User: The target is a HEPN domain-containing protein from an Atribacteria bacterium, and the binder is a 90-residue minibinder.
Target sequence: MKKHRKESKRWFDQSLEDLISAKILHYNKRYYLVCFLSHQIVEKALKSVIYLNKEDLVLGHSIKKLSNWAGEFDNRFKKLGLEVSILDTYYIPTRYPNGLPDGIPAEIFNKNIAQNALNLVKKSIKVVRNYLILNFFRII
Starting binder sequence: MVDYIISLGSTDLPVKEQFKKLLEKYGTDEEAILDRLVDRADEIVDKLKPYSAQTIKNVAMLIYLALLQSTSKAGWDLFFRVYELAEAAS

Predicted structure:
Amino acid sequence: MKKHRKESKRWFDQSLEDLISAKILHYNKRYYLVCFLSHQIVEKALKSVIYLNKEDLVLGHSIKKLSNWAGEFDNRFKKLGLEVSILDTYYIPTRYPNGLPDGIPAEIFNKNIAQNALNLVKKSIKVVRNYLILNFFRII
Amino acid sequence: MVDYIISLGSTDLPVKEQFKKLLEKYGTDEEAILDRLVDRADEIVDKLKPYSAQTIKNVAMLIYLALLQSTSKAGWDLFFRVYELAEAAS
């Protein structure tokens, strides 16, 4: 398997492992961490698209920037980014109280916020996986 | 189930029609089909080894169609295993 295809698969595989972890955390009502992982899952999934397109070094944590970058290869990722870039707002405030005007992440990020984040994750995973199958495996 | 999906993959039918027959035979949806395939993953991979690359690719496509609405890592792993088997048979 070519190096860029292998790197793309590594990032996508890890995004799916993080989704397994996010589901465990959701079952145990750890909603602030579900929100954090939701950002991480989509970041990794988008990086898998960019690596598949022969980029050597994919840096950054912004879903907005990563989805625009992936959108250079398929415009559907720009459309996806419009829906899912809200997850960027979860990157810092889920980990640090000073990212919030008041309260702590464990109290502020509730079940409804976490469920919405997981719904965006599931949509992102489906879009990215379909792209990888079409362009990585070329069986369709 | 495993013998049936391989028999479907060996037909001249379009893969979408093969998938319709799979759903009709077992009376389930895509997610339930995927779960059953994953439970039998090793058997699927082993039984596919003597078949043509085209039959193996058709079975990979059936797994892909079952995956469309899923976020299952096990389903993704099974798809990848069958796809690699098809590449080796090419």

Advisor: Every structure and every binding outcome discussed here is computed by a structure prediction model; no assay has measured any of it.

User: Start with Gln69→Leu. Gln69 sits in the binder's loop between helices 4 and 5, and its side chain only grazes the target's Lys126. Does this mutation reduce how well the binder is predicted to hold the target?

Advisor: Yes, the predicted hold is reduced, so the starting design remains the incumbent. Leu69 does gain a hydrogen bond from its backbone to target Lys126, so the listed contacts don't explain the loss.

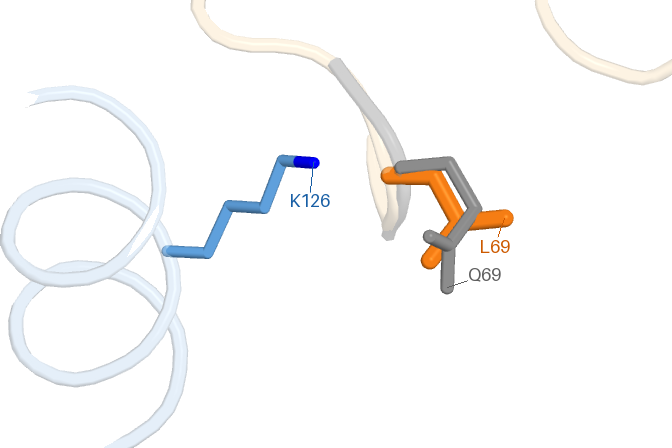
Gln69→Leu beside the target's Lys126, with the old side chain in gray, the new one in orange and the target residue in blue. Dashes in these pictures mark polar contacts in a single prediction; the text goes by what most predictions agree on, which may be fewer bonds.

User: Next, Trp76→Ala, on binder helix 5. Trp76 lies against the target's Phe12, Leu16, Arg129, Leu132, Ile133 and Phe137, and hydrogen-bonds to Asp13. Would the variant hurt the predicted grip?

Advisor: Yes, it is predicted to weaken binding greatly, and the incumbent stays. The model no longer settles on a docked arrangement, so there are no new contacts to read. Probably alanine is simply too small to replace the broad aromatic surface that tryptophan offers this greasy patch.

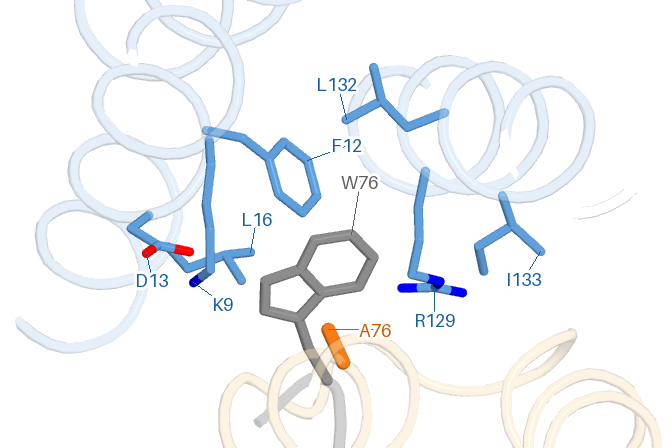
Trp76→Ala, with the target's Lys9, Phe12, Asp13, Leu16, Arg129, Leu132 and Ile133.

User: Ser72→Val is back in the loop, where Ser72 has no lasting contact with the target. Does this variant retain, exceed or fall short of the incumbent's predicted binding?

Advisor: It falls far short in the prediction and is not carried forward. Again the model finds no dependable placement on the target. Since Ser72 touches nothing there, the contacts give no reason for so large an effect.

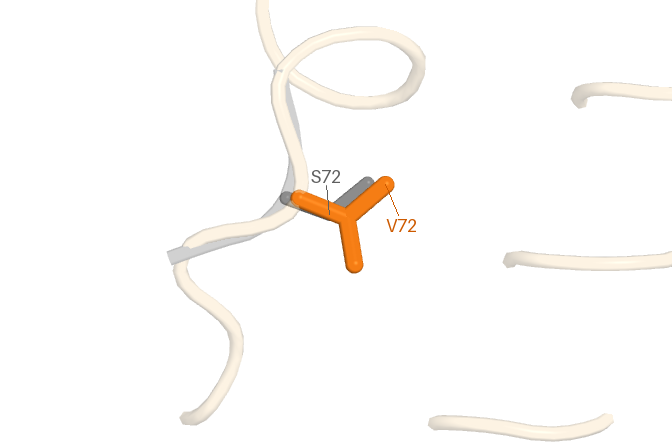
Ser72→Val in the binder's loop, with no target residue close enough to be drawn.

User: Ser70→Arg is in the same loop. Ser70 uses its backbone, not its side chain, to hydrogen-bond with the target's Arg129. Stronger binder, weaker binder, or no change?

Advisor: Weaker binder, by a wide margin in the prediction, so the incumbent is unchanged. The docked pose is lost here too. A likely reason is that a long, charged side chain fits poorly where a small serine sat.

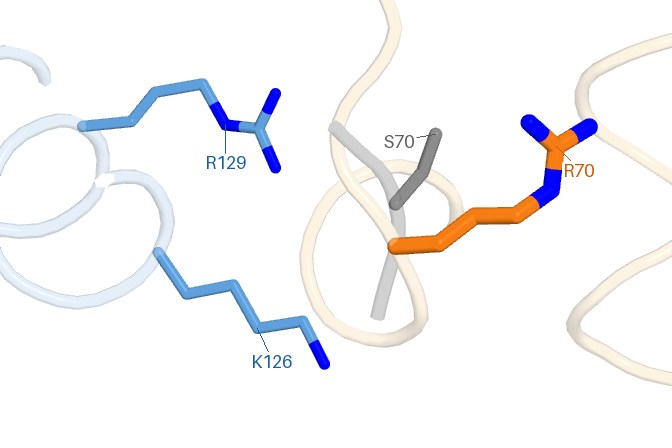
Ser70→Arg laid onto the earlier design's pose, near the target's Lys126 and Arg129.

User: Now Phe79→Val on helix 5. Phe79 packs against the target's Ile133, Phe137 and Ile139. Does this mutation reduce the predicted hold?

Advisor: No, the predicted hold becomes firmer, and this variant is the new incumbent. Val79 itself makes only slight contact with target Ile133. Elsewhere, the binder's Tyr64 gains a hydrogen bond to target Asn130, and Trp76 and Phe80 both reach target Phe136. In exchange, Met61 loses target Ile139 and Trp76 loses target Phe137. Perhaps the smaller side chain lets its neighbors settle better, which would outweigh its own lost packing.

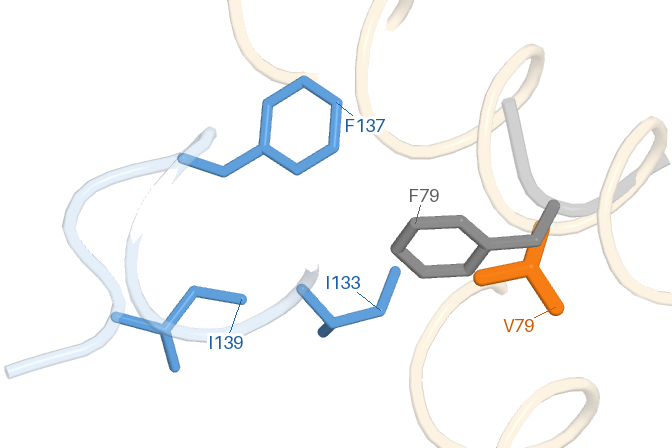
Phe79→Val, with the target's Ile133, Phe137 and Ile139.

User: With Val79 in place, consider Ser70→Glu. The serine's backbone still bonds to the target's Arg129. Would this variant hurt the predicted grip?

Advisor: Yes, it is predicted to weaken binding, and the incumbent holds its place. The backbone bond to target Arg129 survives, and Gln69 adds a backbone hydrogen bond to target Lys126. The contacts therefore don't account for the loss. Like arginine, though, glutamate is larger than serine and charged, so the loop may not tolerate either property here.

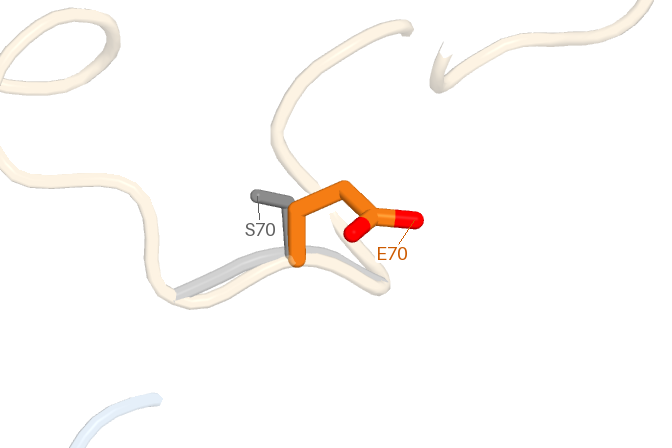
Ser70→Glu in the binder's loop, with no target residue close enough to be drawn.

User: Asp77→Glu keeps the negative charge but lengthens the side chain. Asp77, on helix 5, sits near the target's Asp13, which is also negative. Does the variant retain, exceed or fall short of the incumbent's predicted binding?

Advisor: It falls short, so Asp77 stays. Glu77 has no steady contact with the target, and the close pairing of like charges disappears. That alone might be expected to help, so the contacts leave this result unexplained.

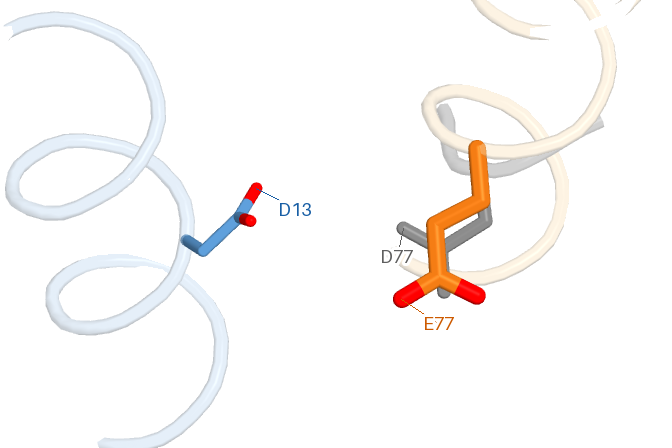
Asp77→Glu near the target's Asp13.

User: Lys73→Glu, at the start of helix 5, reverses a charge. Lys73 forms a salt bridge with the target's Glu17 and packs along Asp13, Leu16, Glu17 and Ile20. Which bin: stronger, weaker or no change?

Advisor: Weaker, and strongly so in the prediction; the incumbent remains. No reliable docked pose comes out. The probable cause is charge: Glu73 would face the target's acidic Asp13 and Glu17, replacing attraction with repulsion.

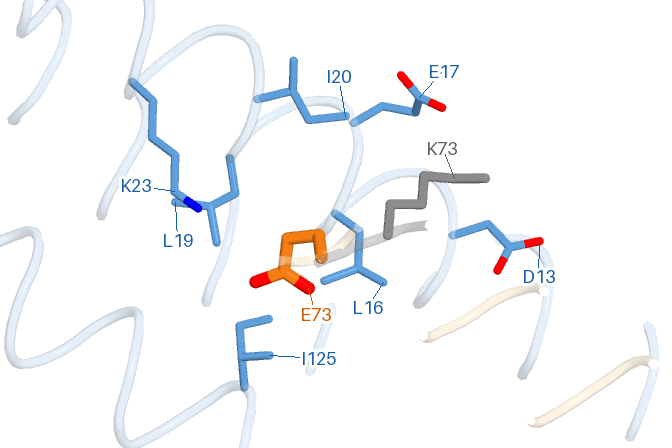
Lys73→Glu laid onto the earlier design's pose, among the target's Asp13, Leu16, Glu17, Leu19, Ile20, Lys23 and Ile125.

User: Take Tyr64→Met on helix 4. Tyr64 packs on the target's Arg129 and Ile133 and hydrogen-bonds to Asn130. Does losing the tyrosine reduce the predicted hold?

Advisor: Yes, the hold is predicted to be weaker, and Tyr64 is kept. Met64 still packs on Arg129 and Ile133, and on Asn130 as well, but its side chain cannot replace the tyrosine's hydrogen bond. That missing bond is the likeliest cost.

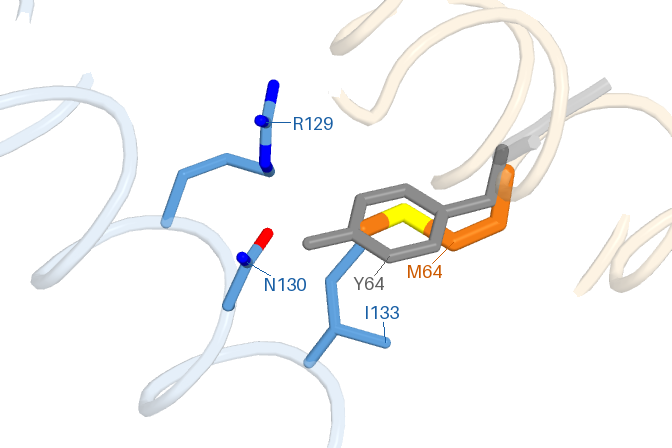
Tyr64→Met, with the target's Arg129, Asn130 and Ile133.

User: Phe80→His, on helix 5, trades one ring for another. Phe80 packs on the target's Met1, Lys9, Phe136 and Phe137. Would it hurt the predicted grip?

Advisor: Yes, it is predicted to weaken binding severely, so the incumbent stands. His80 keeps Lys9, Phe136 and Phe137 but loses Met1. Histidine's ring is smaller and more polar, which probably suits the target's paired phenylalanines less well.

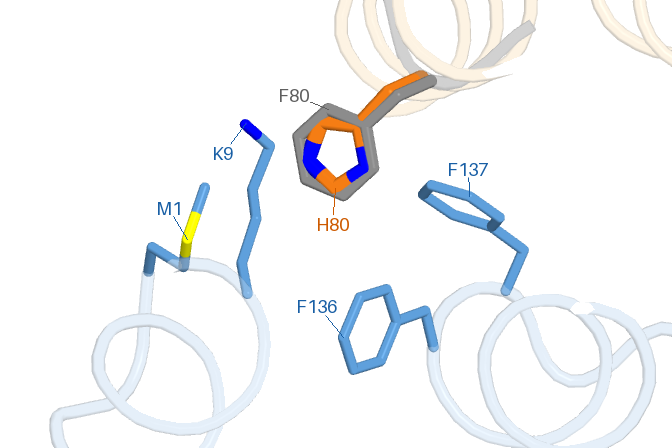
Phe80→His, with the target's Met1, Lys9, Phe136 and Phe137.

User: Lys73→Ser returns to the residue that bridges to the target's Glu17 and packs on Asp13, Leu16, Glu17 and Ile20. Does a short, neutral side chain retain, exceed or fall short of the incumbent's predicted binding?

Advisor: It falls far short in the prediction, and Lys73 stays. Ser73 reaches only target Leu16. Gln69 gains a backbone hydrogen bond to target Lys126, but that doesn't make up the difference. The loss of both the salt bridge and the long side chain's packing is the likely reason.

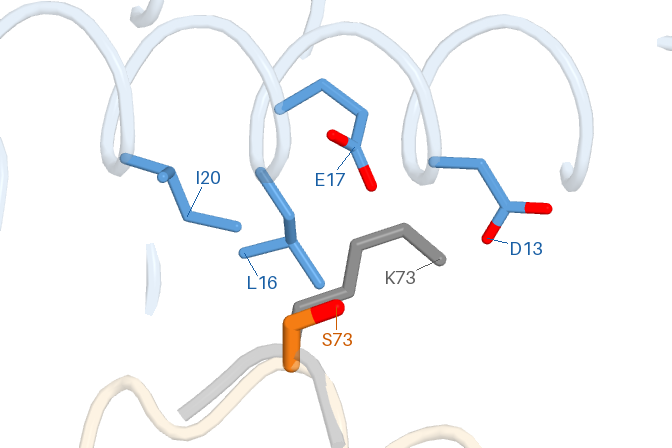
Lys73→Ser, with the target's Asp13, Leu16, Glu17 and Ile20.

User: Tyr83→Phe removes one hydroxyl on helix 5. In the incumbent, Tyr83 packs on the target's Ile133 and Phe137, with no hydrogen bond to the target. Stronger, weaker or no change?

Advisor: Stronger, according to the prediction, and the incumbent now carries Phe79→Val/Tyr83→Phe. Phe83 keeps both contacts and adds target Ile139, while the binder's Glu87 comes to pack on target Phe137. A plausible reason is that a fully nonpolar ring suits these greasy neighbors, and the hydroxyl had no target partner to lose.

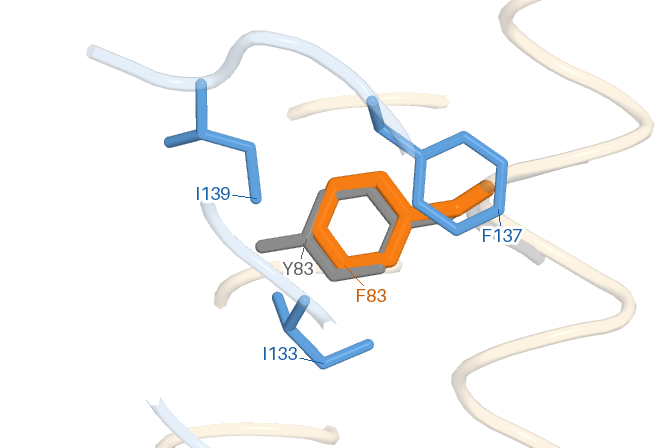
Tyr83→Phe, with the target's Ile133, Phe137 and Ile139.

User: Leu67→Arg is near the end of helix 4. Leu67 packs on the target's Arg129 and also bonds to it through its backbone. Does this mutation reduce the predicted hold?

Advisor: Yes, very markedly in the prediction, so the incumbent is unchanged. The model gives no trustworthy docked pose. Replacing a greasy side chain with a charged one is the likely problem, and here the charge matches that of target Arg129.

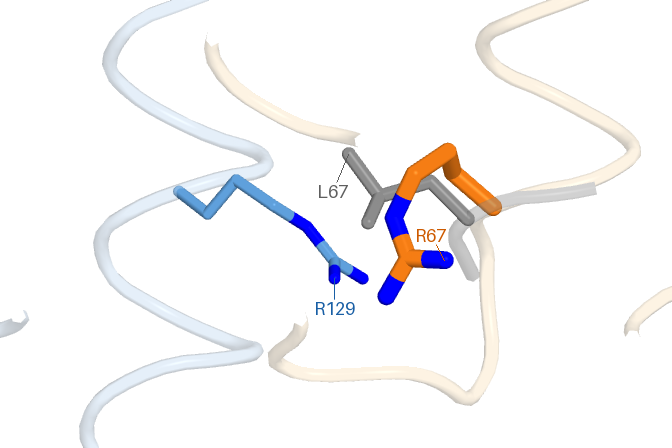
Leu67→Arg near the target's Arg129.

User: Leu67→Ile is far gentler: same size, still greasy, but branched differently. The leucine's contacts are the same packing and backbone bond to the target's Arg129. Would this variant hurt the predicted grip?

Advisor: Yes, it is predicted to weaken binding greatly, and Leu67 remains. Yet Ile67 keeps both the packing and the backbone bond, and Tyr64 even adds packing on target Asn130. Nothing in the contacts explains the drop; the position appears sensitive to side-chain shape as well as greasiness.

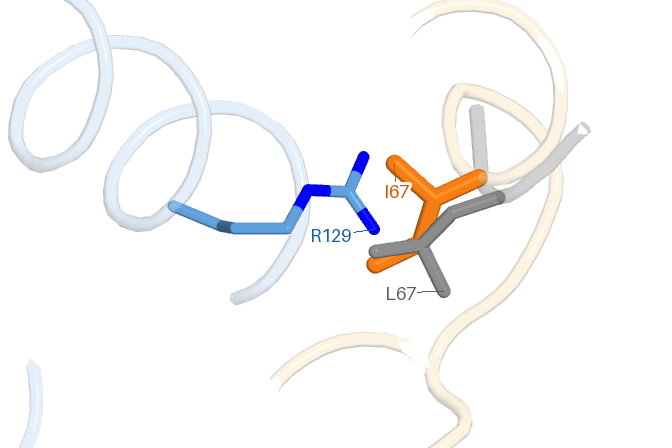
Leu67→Ile near the target's Arg129.

User: Leu67→Asn puts a polar, uncharged side chain in the same place, against the target's Arg129. Does it retain, exceed or fall short of the incumbent's predicted binding?

Advisor: It falls well short in the prediction and is dropped. Asn67 keeps the backbone bond to target Arg129 but no longer packs on it. Val79 gains packing on target Ile133, without rescuing the variant. Losing leucine's nonpolar surface probably contributes.

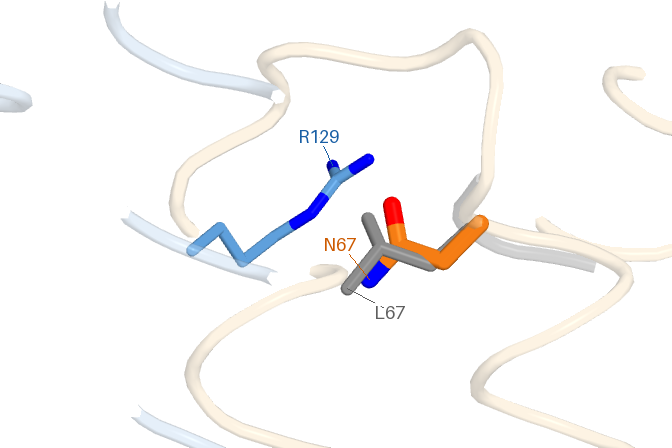
Leu67→Asn near the target's Arg129.

User: Leu67→Glu would set a negative charge beside the target's positive Arg129, where leucine offers packing and a backbone bond. Stronger, weaker or no change?

Advisor: Weaker, again by a large predicted margin, and the incumbent stays. On paper the contacts improve: Glu67 keeps the packing and backbone bond and adds a salt bridge to target Arg129. Gln69 also hydrogen-bonds to target Lys126, and Val79 packs on target Ile133. The contacts don't explain the loss, though giving up a greasy side chain here may cost more than the salt bridge returns.

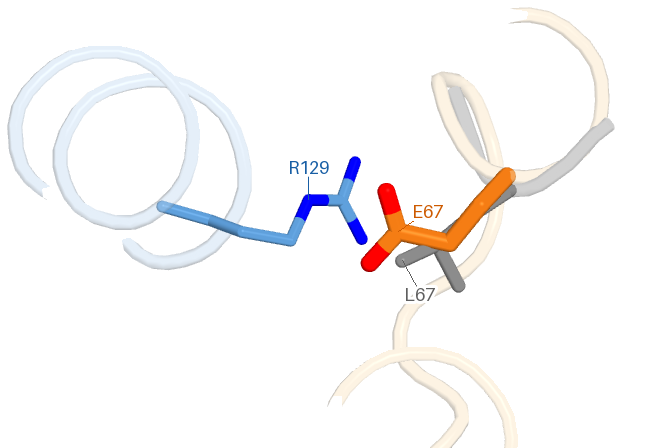
Leu67→Glu near the target's Arg129.

User: Lys73→Gln keeps much of the lysine's length but drops its charge. Lys73 still has its salt bridge to the target's Glu17 and its packing on Asp13, Leu16, Glu17 and Ile20. Does this reduce the predicted hold?

Advisor: Yes, the hold is predicted to be much weaker, so Lys73 stays. Gln73 packs on target Leu16 and Glu17 and hydrogen-bonds to Glu17, but loses Asp13 and Ile20. A neutral side chain can't form the salt bridge, and that is the likely main cost.

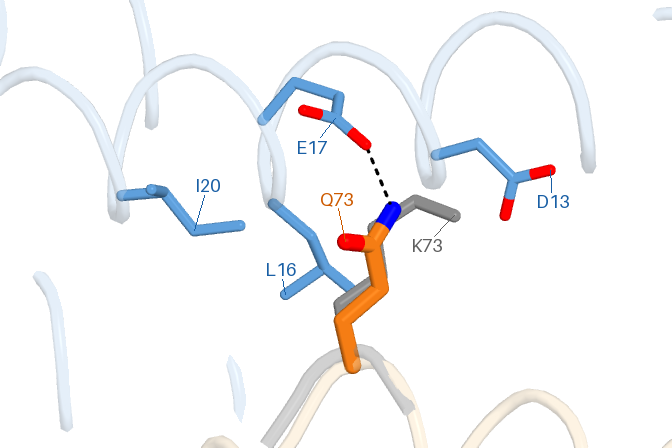
Lys73→Gln, with the target's Asp13, Leu16, Glu17 and Ile20.

User: Trp76→Leu keeps a greasy side chain but removes the rings. In the incumbent, Trp76 packs on the target's Phe12, Leu16, Arg129, Leu132, Ile133 and Phe136, and hydrogen-bonds to Asp13. Would the variant hurt the predicted grip?

Advisor: Yes, it is predicted to weaken binding greatly, and the incumbent is kept. Leu76 holds on to only Phe12, Arg129 and Ile133, and the hydrogen bond to Asp13 is gone. Nearby, Lys73 loses target Ile20. Leucine is probably too small to cover this surface, and it has no polar group to bond with Asp13.

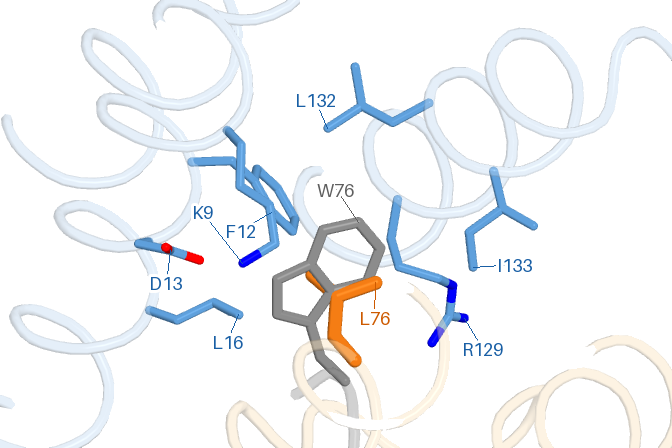
Trp76→Leu, with the target's Lys9, Phe12, Asp13, Leu16, Arg129, Leu132 and Ile133.

User: That completes the variants. Which design is best overall?

Advisor: The best is the starting design with Phe79→Val/Tyr83→Phe, predicted to bind far better than the start, with a confidently modelled interface.
Final binder sequence: MVDYIISLGSTDLPVKEQFKKLLEKYGTDEEAILDRLVDRADEIVDKLKPYSAQTIKNVAMLIYLALLQSTSKAGWDLVFRVFELAEAAS

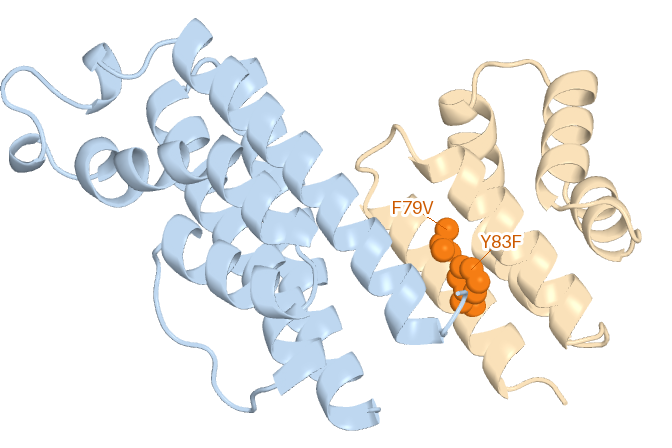
The whole final complex, with the target in pale blue, the binder in pale orange and the side chains that differ from the start as orange spheres.

User: What does this target want from a binder?

Advisor: The predictions favor a large aromatic anchor, a positive charge beside an acidic patch, and greasy side chains fitted closely around them.

At binder position 76, they favor tryptophan, which spans the target's Phe12, Leu16, Arg129, Leu132, Ile133 and Phe136 and bonds to Asp13; alanine and leucine both fall far behind. At 73, they favor lysine, long and positive, facing target Asp13 and Glu17. Serine, glutamine and especially the acidic glutamate are poor substitutes.

Position 80 favors phenylalanine over histidine against target Phe136 and Phe137. Position 83 favors phenylalanine over tyrosine near Ile133, Phe137 and Ile139. Position 64 favors tyrosine, which combines packing with a hydrogen bond to Asn130. Bigger isn't always better, however: at 79, valine is preferred to phenylalanine despite touching less of the target itself.

Leucine at 67 looks hard to replace. Isoleucine, asparagine, glutamate and arginine all do much worse, even where contacts with target Arg129 survive. In the loop, the predictions favor leaving Gln69, Ser70 and Ser72 alone, and on helix 5 they favor aspartate at 77 over glutamate, though the contacts don't fully explain these preferences.

So avoid acidic side chains at 73, small ones at 76, and large charged ones at 70. And don't judge a mutation by its new contacts alone: several variants here gain a hydrogen bond or salt bridge and are still predicted to bind less well.